Student: The target is a LexA family protein from Hymenobacter, with this sequence: MDLNRLMLRHPDASFLARAVGESMTGAGIHDGDVLAVDRSMRAQNGDIVVACVEGEYTVKRLEKRPDSAALIAANPAYKPIVVRNADDLRIFGVVVAVLHPLVGEGRRGRELRIKN

The starting minibinder is: SKKEEEEIKANIEKLKKLEKEIEKVKEILEKLDKNDKEGRRKAYEKLFKIQENVNKIIKFVNKIGPNPSPSYKILKKLLDSILDKLLDEIKIQ

The predicted pose of the binder on its target:
Amino acid sequence: MDLNRLMLRHPDASFLARAVGESMTGAGIHDGDVLAVDRSMRAQNGDIVVACVEGEYTVKRLEKRPDSAALIAANPAYKPIVVRNADDLRIFGVVVAVLHPLVGEGRRGRELRIKN
Amino acid sequence: SKKEEEEIKANIEKLKKLEKEIEKVKEILEKLDKNDKEGRRKAYEKLFKIQENVNKIIKFVNKIGPNPSPSYKILKKLLDSILDKLLDEIKIQ
Repeated sequence: MDLNRLMLRHPDASFLARAVGESMTGAGIHDGDVLAVDRSMRAQNGDIVVACVEGEYTVKRLEKRPDSAALIAANPAYKPIVVRNADDLRIFGVVVAVLHPLVGEGRRGRELRIKN
Repeated sequence: SKKEEEEIKANIEKLKKLEKEIEKVKEILEKLDKNDKEGRRKAYEKLFKIQENVNKIIKFVNKIGPNPSPSYKILKKLLDSILDKLLDEIKIQ
């Protein structure tokens, strides 16, 4: 699938980033996957988001709380990131799709496949 | 059309400039201390800004649709290459 066509729905708002590590494997996001991130959406409780906390970008599940928020890994080996002042959490965007490469990085070429 | 061809060529030149900007950010990232979180955040913000500009070119490509022009094929190949380069640099844990 052409990455350009994947972004057709929201080309000005859709960003791509590569997932690294294992924190979201329980949500079907694995090391090396490509995240399609929609910046036009307002993040809701339970959404998977790319967020900036303390100067670092991360991908986690958003848990909204009355006066705070938490960024929850989809992996029990990782502890929640609790943001006690909601103003210290910057949501970059909502992850709306995950593309899983079928071949390794050394043989990937320029095409990626989308997994359901 | 002749106007479409001129726009295609202009966007090729924009992508070449954006490619050079990506290489500059890549060099910054390669030289950063692993513990320099602020430096890495700033580098990622530059990459996100570059991707915003690439997205405008994606919007142009979508508007004109498939095109037999040799320049259009060059634009598409360069666009795909630049997206791959951005993904190599924008890694989120």

All the structures and binding effects we discuss come from computation rather than measurement.

What does the binder mutation D80N do?

Tutor: Asp80, in the binder's third helix, hydrogen-bonds to target Asn4 and lies near target Asp2. The variant is superior by the score and becomes the current lead. Asn80 keeps the hydrogen bond, and binder Glu45 gains one to target Tyr57. Removing the repulsion between two aspartates is the likely benefit.

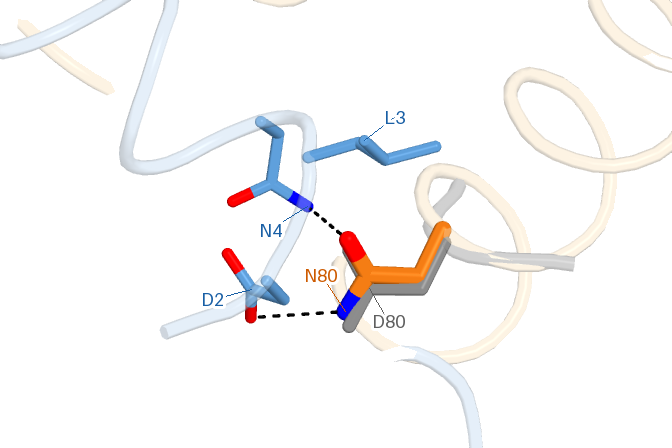
D80N beside target Asp2, Leu3 and Asn4, with the old side chain gray, the new one orange and target residues blue. Only one of the repeated predictions is pictured each time, with dashes for its possible hydrogen bonds; the text goes by what most predictions agree on, which may be fewer bonds.

Student: What about E45D with I58W?

Tutor: In the second helix, Glu45 hydrogen-bonds to target Tyr57, and Ile58 rests against target Met7 and Leu8. By the score this pair is superior, so both mutations carry forward. Asp45 retains the bond, while Trp58 contacts target Leu3, Met7 and Ile114. The large ring may bury more nonpolar surface, though either mutation could be responsible.

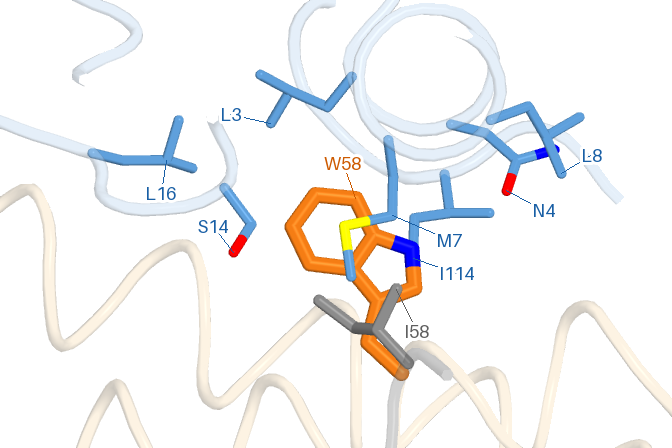
I58W among target Leu3, Met7, Leu8 and Ile114.

Student: How do N80Y and I92N fare together?

Tutor: Asn80 now touches target Arg113 and Ile114, bonding to the latter's backbone. Ile92, in the binder's strand, nestles among target Ala17, Val50, Tyr57, Thr58 and Val59, and pairs its backbone with target Arg18 and Val20. The variant is far inferior by the score, and no reliable bound arrangement emerges. A polar amide probably suits that largely hydrophobic pocket poorly, but Tyr80 may contribute.

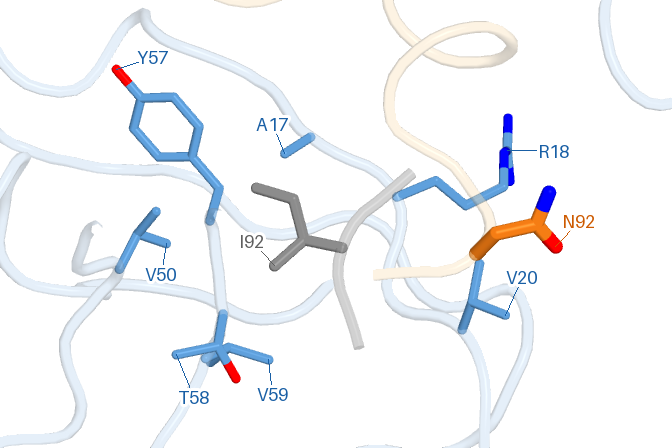
I92N overlaid on the earlier design's pose, near target Ala17, Val50, Tyr57 and Val59.

Student: And F48Y alone?

Tutor: Phe48, in the second helix, sits against target Phe15, Tyr57 and Phe92. Tyrosine proves far inferior to the current lead. It keeps both phenylalanine contacts but loses Tyr57, and binder Lys37 loses its salt bridge to target Glu56, although binder Trp58 gains contacts with target Asn4 and Leu16. This aromatic cluster seems to accommodate an added hydroxyl badly.

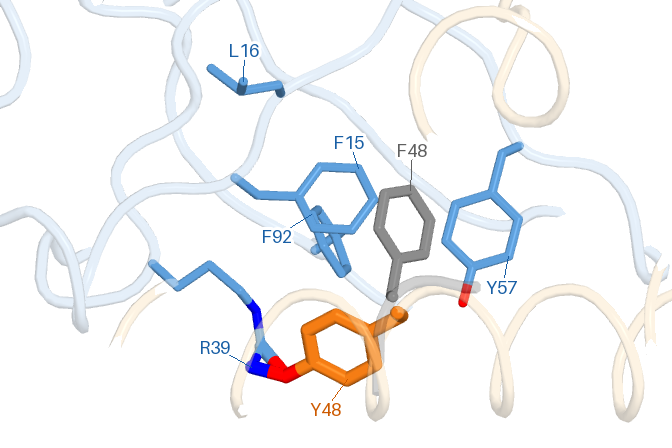
F48Y with target Phe15, Tyr57 and Phe92.

Student: What happens with Q93I?

Tutor: The binder's terminal Gln93 touches target Val20, and its backbone hydrogen-bonds to target Thr58, Val59 and Lys60. The score puts this variant far below the current lead. Ile93 loses the Lys60 bond, and neighboring Ile92 loses contact with target Ala17 and Val50. A side chain that branches next to the backbone may unseat the strand's end.

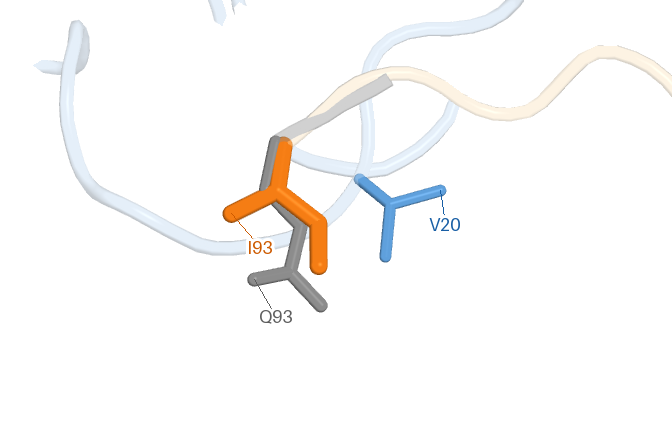
Q93I beside target Val20.

Student: Suppose F48I is paired with N62S?

Tutor: Phe48 occupies the aromatic cluster, and Asn62, farther along the same helix, touches target Leu8. The result is far inferior by the score. Ile48 reaches the same aromatic partners, Ser62 only grazes target Asn4, and binder Gln93 loses its bond to target Lys60. Isoleucine may fill the cluster less well than a flat ring, but its effect is not isolated.

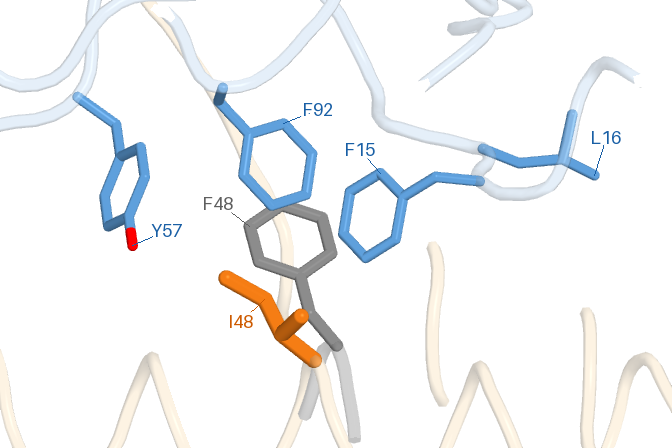
F48I amid target Phe15, Leu16, Tyr57 and Phe92.

Student: What comes of D88E with I90E?

Tutor: Asp88, in the third helix, forms a salt bridge with target Arg108. Ile90, in the strand, lies against target Ala17 and pairs its backbone with target Arg18. This variant is also far inferior. Glu88 has no lasting partner, Glu90 keeps only the backbone pairing, and binder Ile92 loses target Tyr57. Poorer strand packing and the missing Arg108 bridge could both matter.

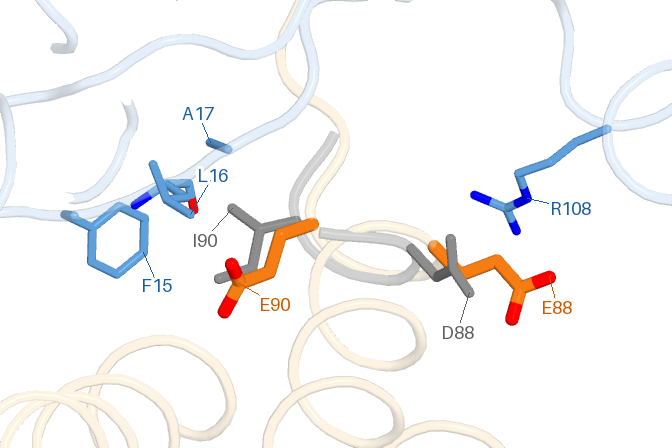
I90E and D88E with target Phe15, Leu16, Ala17 and Arg108.

Student: And L79I with D88F?

Tutor: Both lie in the third helix, where Leu79 touches target Ile114 and Asp88 pairs with target Arg108. By the score the combination is far inferior, and the binder cannot be placed with confidence. Phenylalanine cannot form a salt bridge, and isoleucine favors helices less than leucine does, so either mutation might be costly.

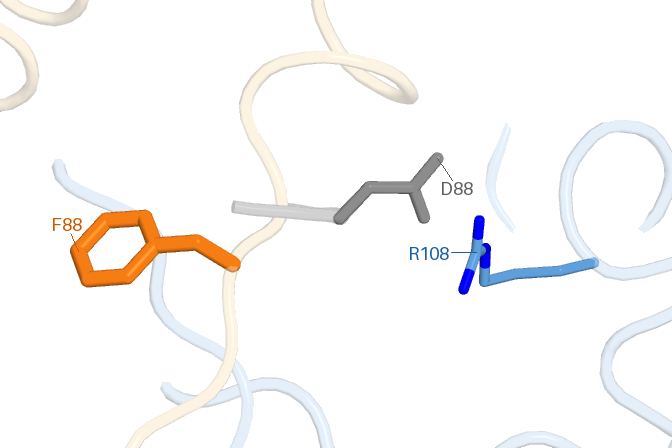
D88F overlaid on the earlier design's pose, beside target Arg108.

Student: How does W58E with K91F compare?

Tutor: Trp58 contacts target Leu3, Met7 and Ile114, while Lys91, in the strand, touches target Val20. The variant is inferior to the current lead. Glu58 gives up that packing and sits near the negatively charged target Asp2. This plausibly outweighs Phe91 reaching target Arg18 as well as Val20, and a new salt bridge from binder Asp84 to target Arg110. Losing Lys91 could also hurt.

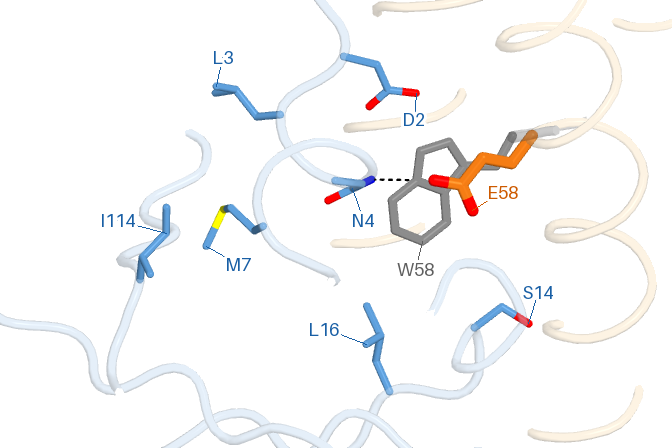
W58E near target Asp2, Leu3, Met7 and Ile114.

Student: And I92Q on its own?

Tutor: Ile92 fills the pocket lined by target Ala17, Val50, Tyr57, Thr58 and Val59. Glutamine is far inferior by the score, and the prediction yields no dependable placement for the binder. Since nothing else changes, this strengthens the inference from the asparagine variant that the pocket needs a hydrophobic side chain.

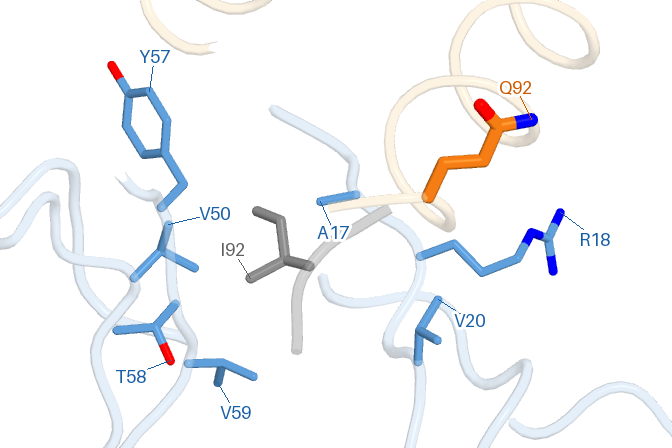
I92Q overlaid on the earlier design's pose, near target Ala17, Val50, Tyr57 and Val59.

Student: What do Y44I and L87V do?

Tutor: Tyr44, in the second helix, leans on target Tyr57. Leu87, in the third, meets target Leu16, Ala17 and Val34. This variant is superior by the score and becomes the current lead. Ile44 keeps Tyr57, and Val87 trades Ala17 for target Arg18. Binder Arg41 now touches Tyr57 and is no longer close to target Arg90, while binder Trp58 loses target Leu3. Smaller side chains may let the helices settle with less charge repulsion, though neither mutation can be credited alone.

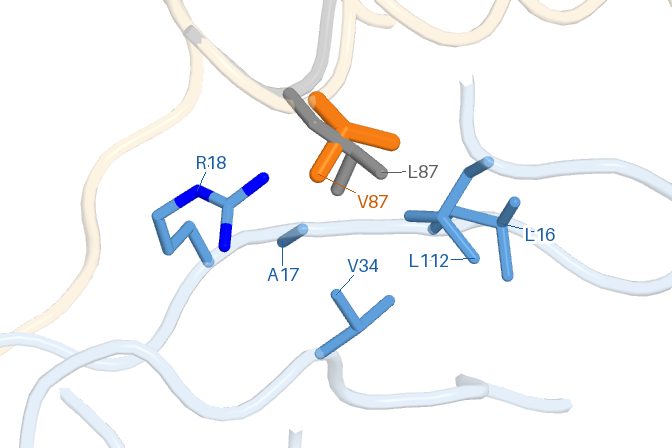
L87V among target Leu16, Ala17, Arg18 and Val34.

Student: What about E38R with K91N?

Tutor: Glu38, in the second helix, has no persistent target contact, and Lys91 touches target Val20. The pair comes out inferior by the score. Arg38 finds no partner either, and Asn91 still touches Val20, so the contacts do not explain the decline.

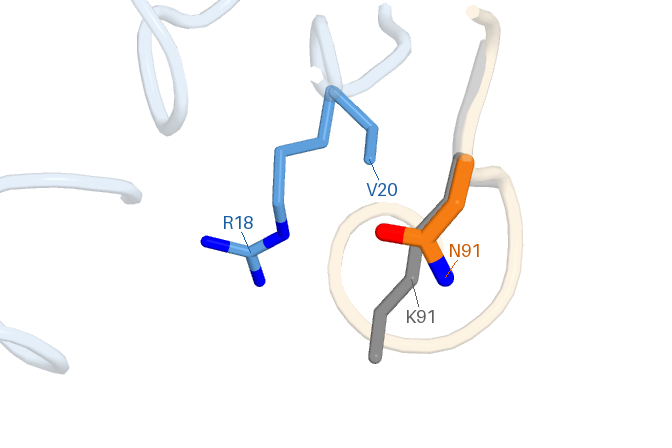
K91N beside target Arg18 and Val20.

Student: How does F48K turn out?

Tutor: Phe48 still lies against target Phe15, Tyr57 and Phe92. Lysine is far inferior by the score, leaving no trustworthy model of the complex. Burying a charge among those rings is probably expensive. Together with the tyrosine and isoleucine variants, this suggests a site that favors a wholly nonpolar aromatic ring.

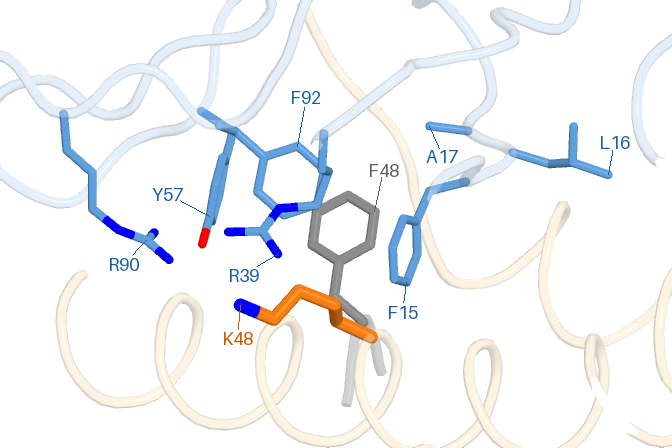
F48K with target Phe15, Tyr57, Arg90 and Phe92.

Student: And L83T with D84E?

Tutor: Neither Leu83 nor Asp84, in the third helix, touches the target consistently. The variant is about level by the score, so the current lead stays. Thr83 picks up target Leu3, while Glu84 remains unpartnered. An extra contact evidently need not improve predicted binding.

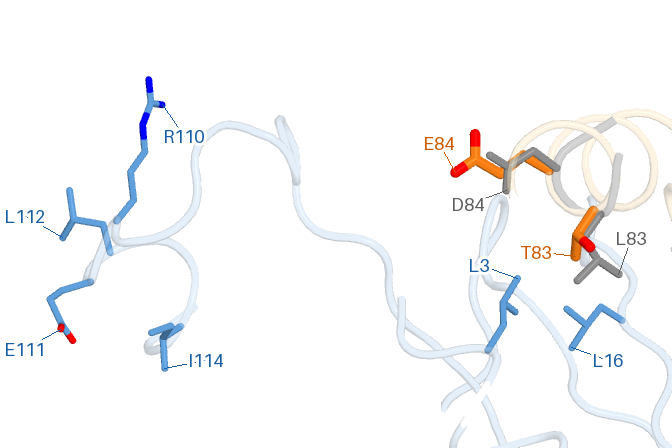
D84E and L83T near target Leu3, Leu16, Arg110 and Ile114.

Student: What is the effect of S81K with I82V?

Tutor: Ser81 and Ile82, in that same helix, also lack stable target contacts. The score is essentially unchanged, and neither mutation is kept. Lys81 and Val82 likewise stay out of the interface, which probably explains the tolerance.

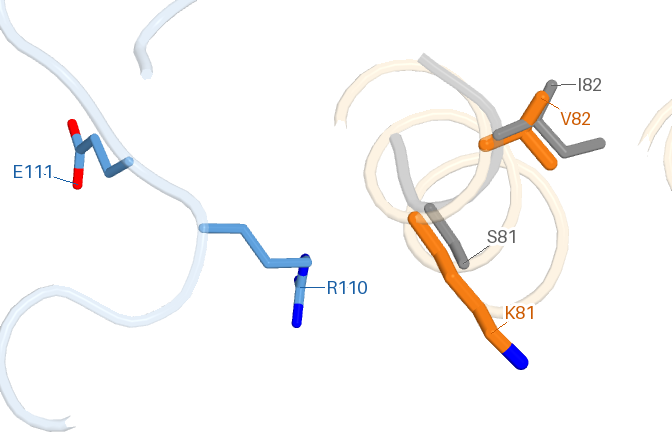
S81K and I82V with target Arg110 and Glu111.

Student: What does E52D do?

Tutor: Glu52, in the second helix, rests on target Phe15. This variant roughly ties with the current lead and is not adopted. Asp52 preserves both the charge and the contact, so the longer side chain appears unnecessary.

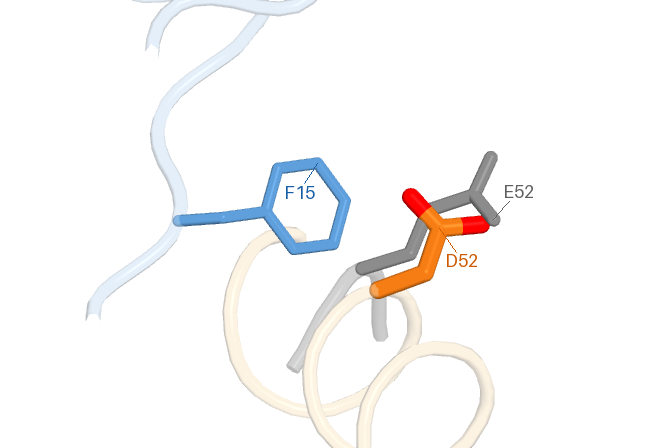
E52D beside target Phe15.

Student: How about Q93N?

Tutor: Gln93 touches target Val20 and bonds through its backbone to target Thr58, Val59 and Lys60. By the score the variant is comparable, leaving the current lead in place. Asn93 loses the Val20 contact but keeps all those bonds. Isoleucine keeps Val20 yet fares much worse, so backbone bonding and the seating of binder Ile92 seem to matter more than side-chain packing here.

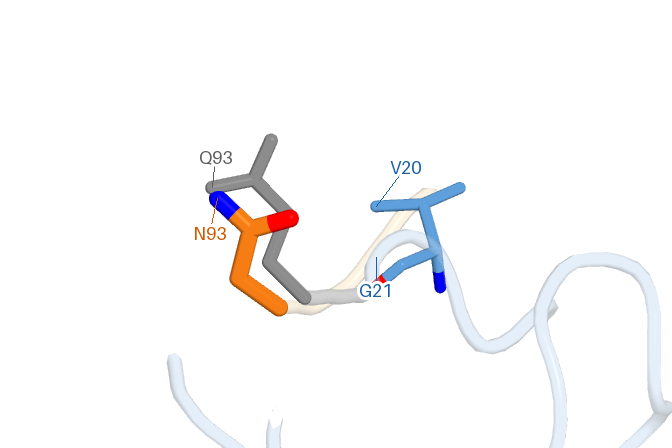
Q93N near target Val20 and Gly21.

Student: What happens when D88E accompanies I90K?

Tutor: Asp88 now forms its salt bridge with target Arg18, and Ile90 still lies against target Ala17. The variant is inferior by the score. Glu88 keeps the bridge, while Lys90 retains the packing and strand pairing and adds a hydrogen bond to the backbone of target Leu16. The binder's second helix also gains polar contacts with target Ser14 and Arg39. These contacts do not account for the drop. Position 90 may prefer a hydrophobic residue, but both charged replacements come with D88E, so the cause remains open.

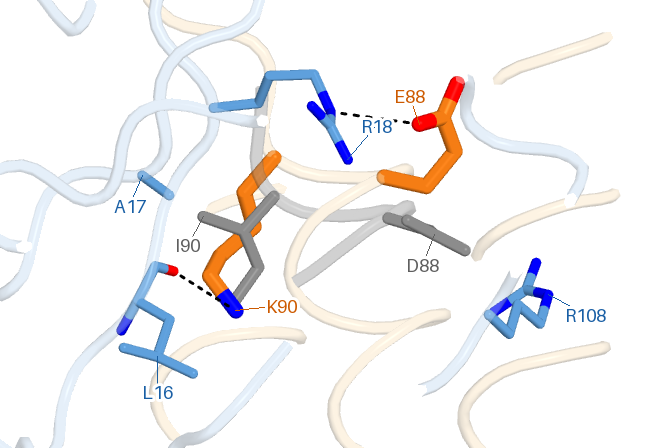
I90K and D88E with target Leu16, Ala17, Arg18 and Arg108.

Student: And L83K?

Tutor: Leu83 has no regular partner on the target. Lysine is neither clearly superior nor inferior by the score, and it is not carried forward. Lys83 reaches target Leu16, but as with threonine, a contact from this position seems to add little.

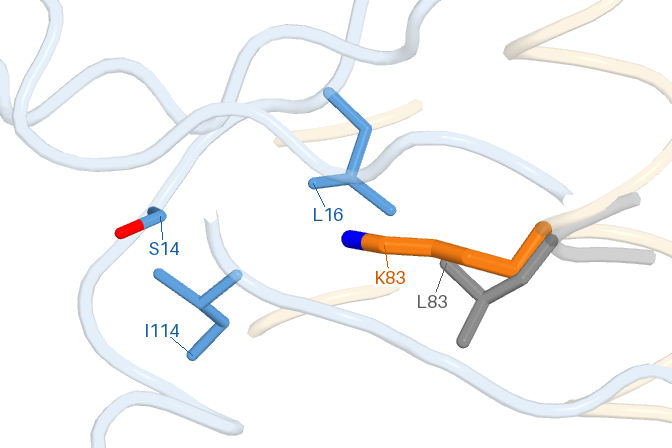
L83K near target Ser14, Leu16 and Ile114.

Student: Which design is best overall?

Tutor: The one carrying Y44I, E45D, I58W, D80N and L87V. It is far superior to the starting design by the score, and its interface is predicted with confidence. Its sequence is: SKKEEEEIKANIEKLKKLEKEIEKVKEILEKLDKNDKEGRRKAIDKLFKIQENVNKIWKFVNKIGPNPSPSYKILKKLLNSILDKLVDEIKIQ

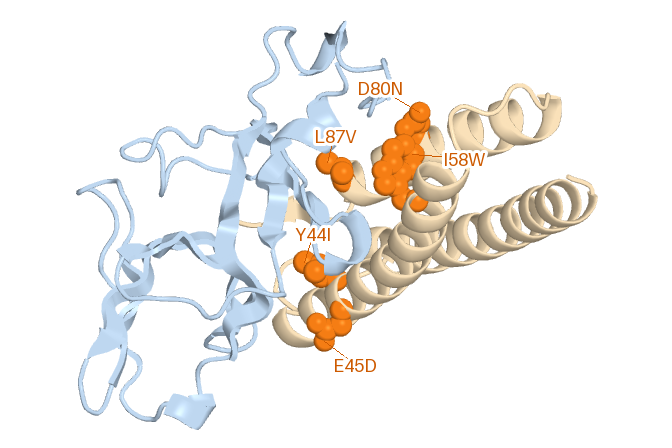
The whole final complex, with the target pale blue, the binder pale orange and side chains that differ from the start as orange spheres.

Student: What does this target want from a binder?

Tutor: The predictions favor two hydrophobic anchors. One is phenylalanine at binder position 48, against target Phe15, Tyr57 and Phe92. The other is isoleucine at position 92, among target Ala17, Val50, Tyr57 and Val59, on a strand paired with target Arg18 and Val20. Binder Ile90 appears to support that strand, and either glutamine or asparagine at 93 preserves its terminal backbone bonds.

Around these anchors, the favored binder has compact nonpolar residues at 44 and 87, tryptophan at 58, and aspartates at 45 and 88 facing target Arg90 and Arg18 respectively, although that evidence comes from paired mutations. Neutral asparagine is preferred to aspartate at 80. Neither Trp58 nor Asn80 is among the final model's main contacts, so their roles are less certain, and positions 81 to 84 tolerate the substitutions tried.

For predicted binding, the things to avoid are polar or charged groups at either anchor, isoleucine at 93, and probably charges at 90 or acidic side chains near target Asp2.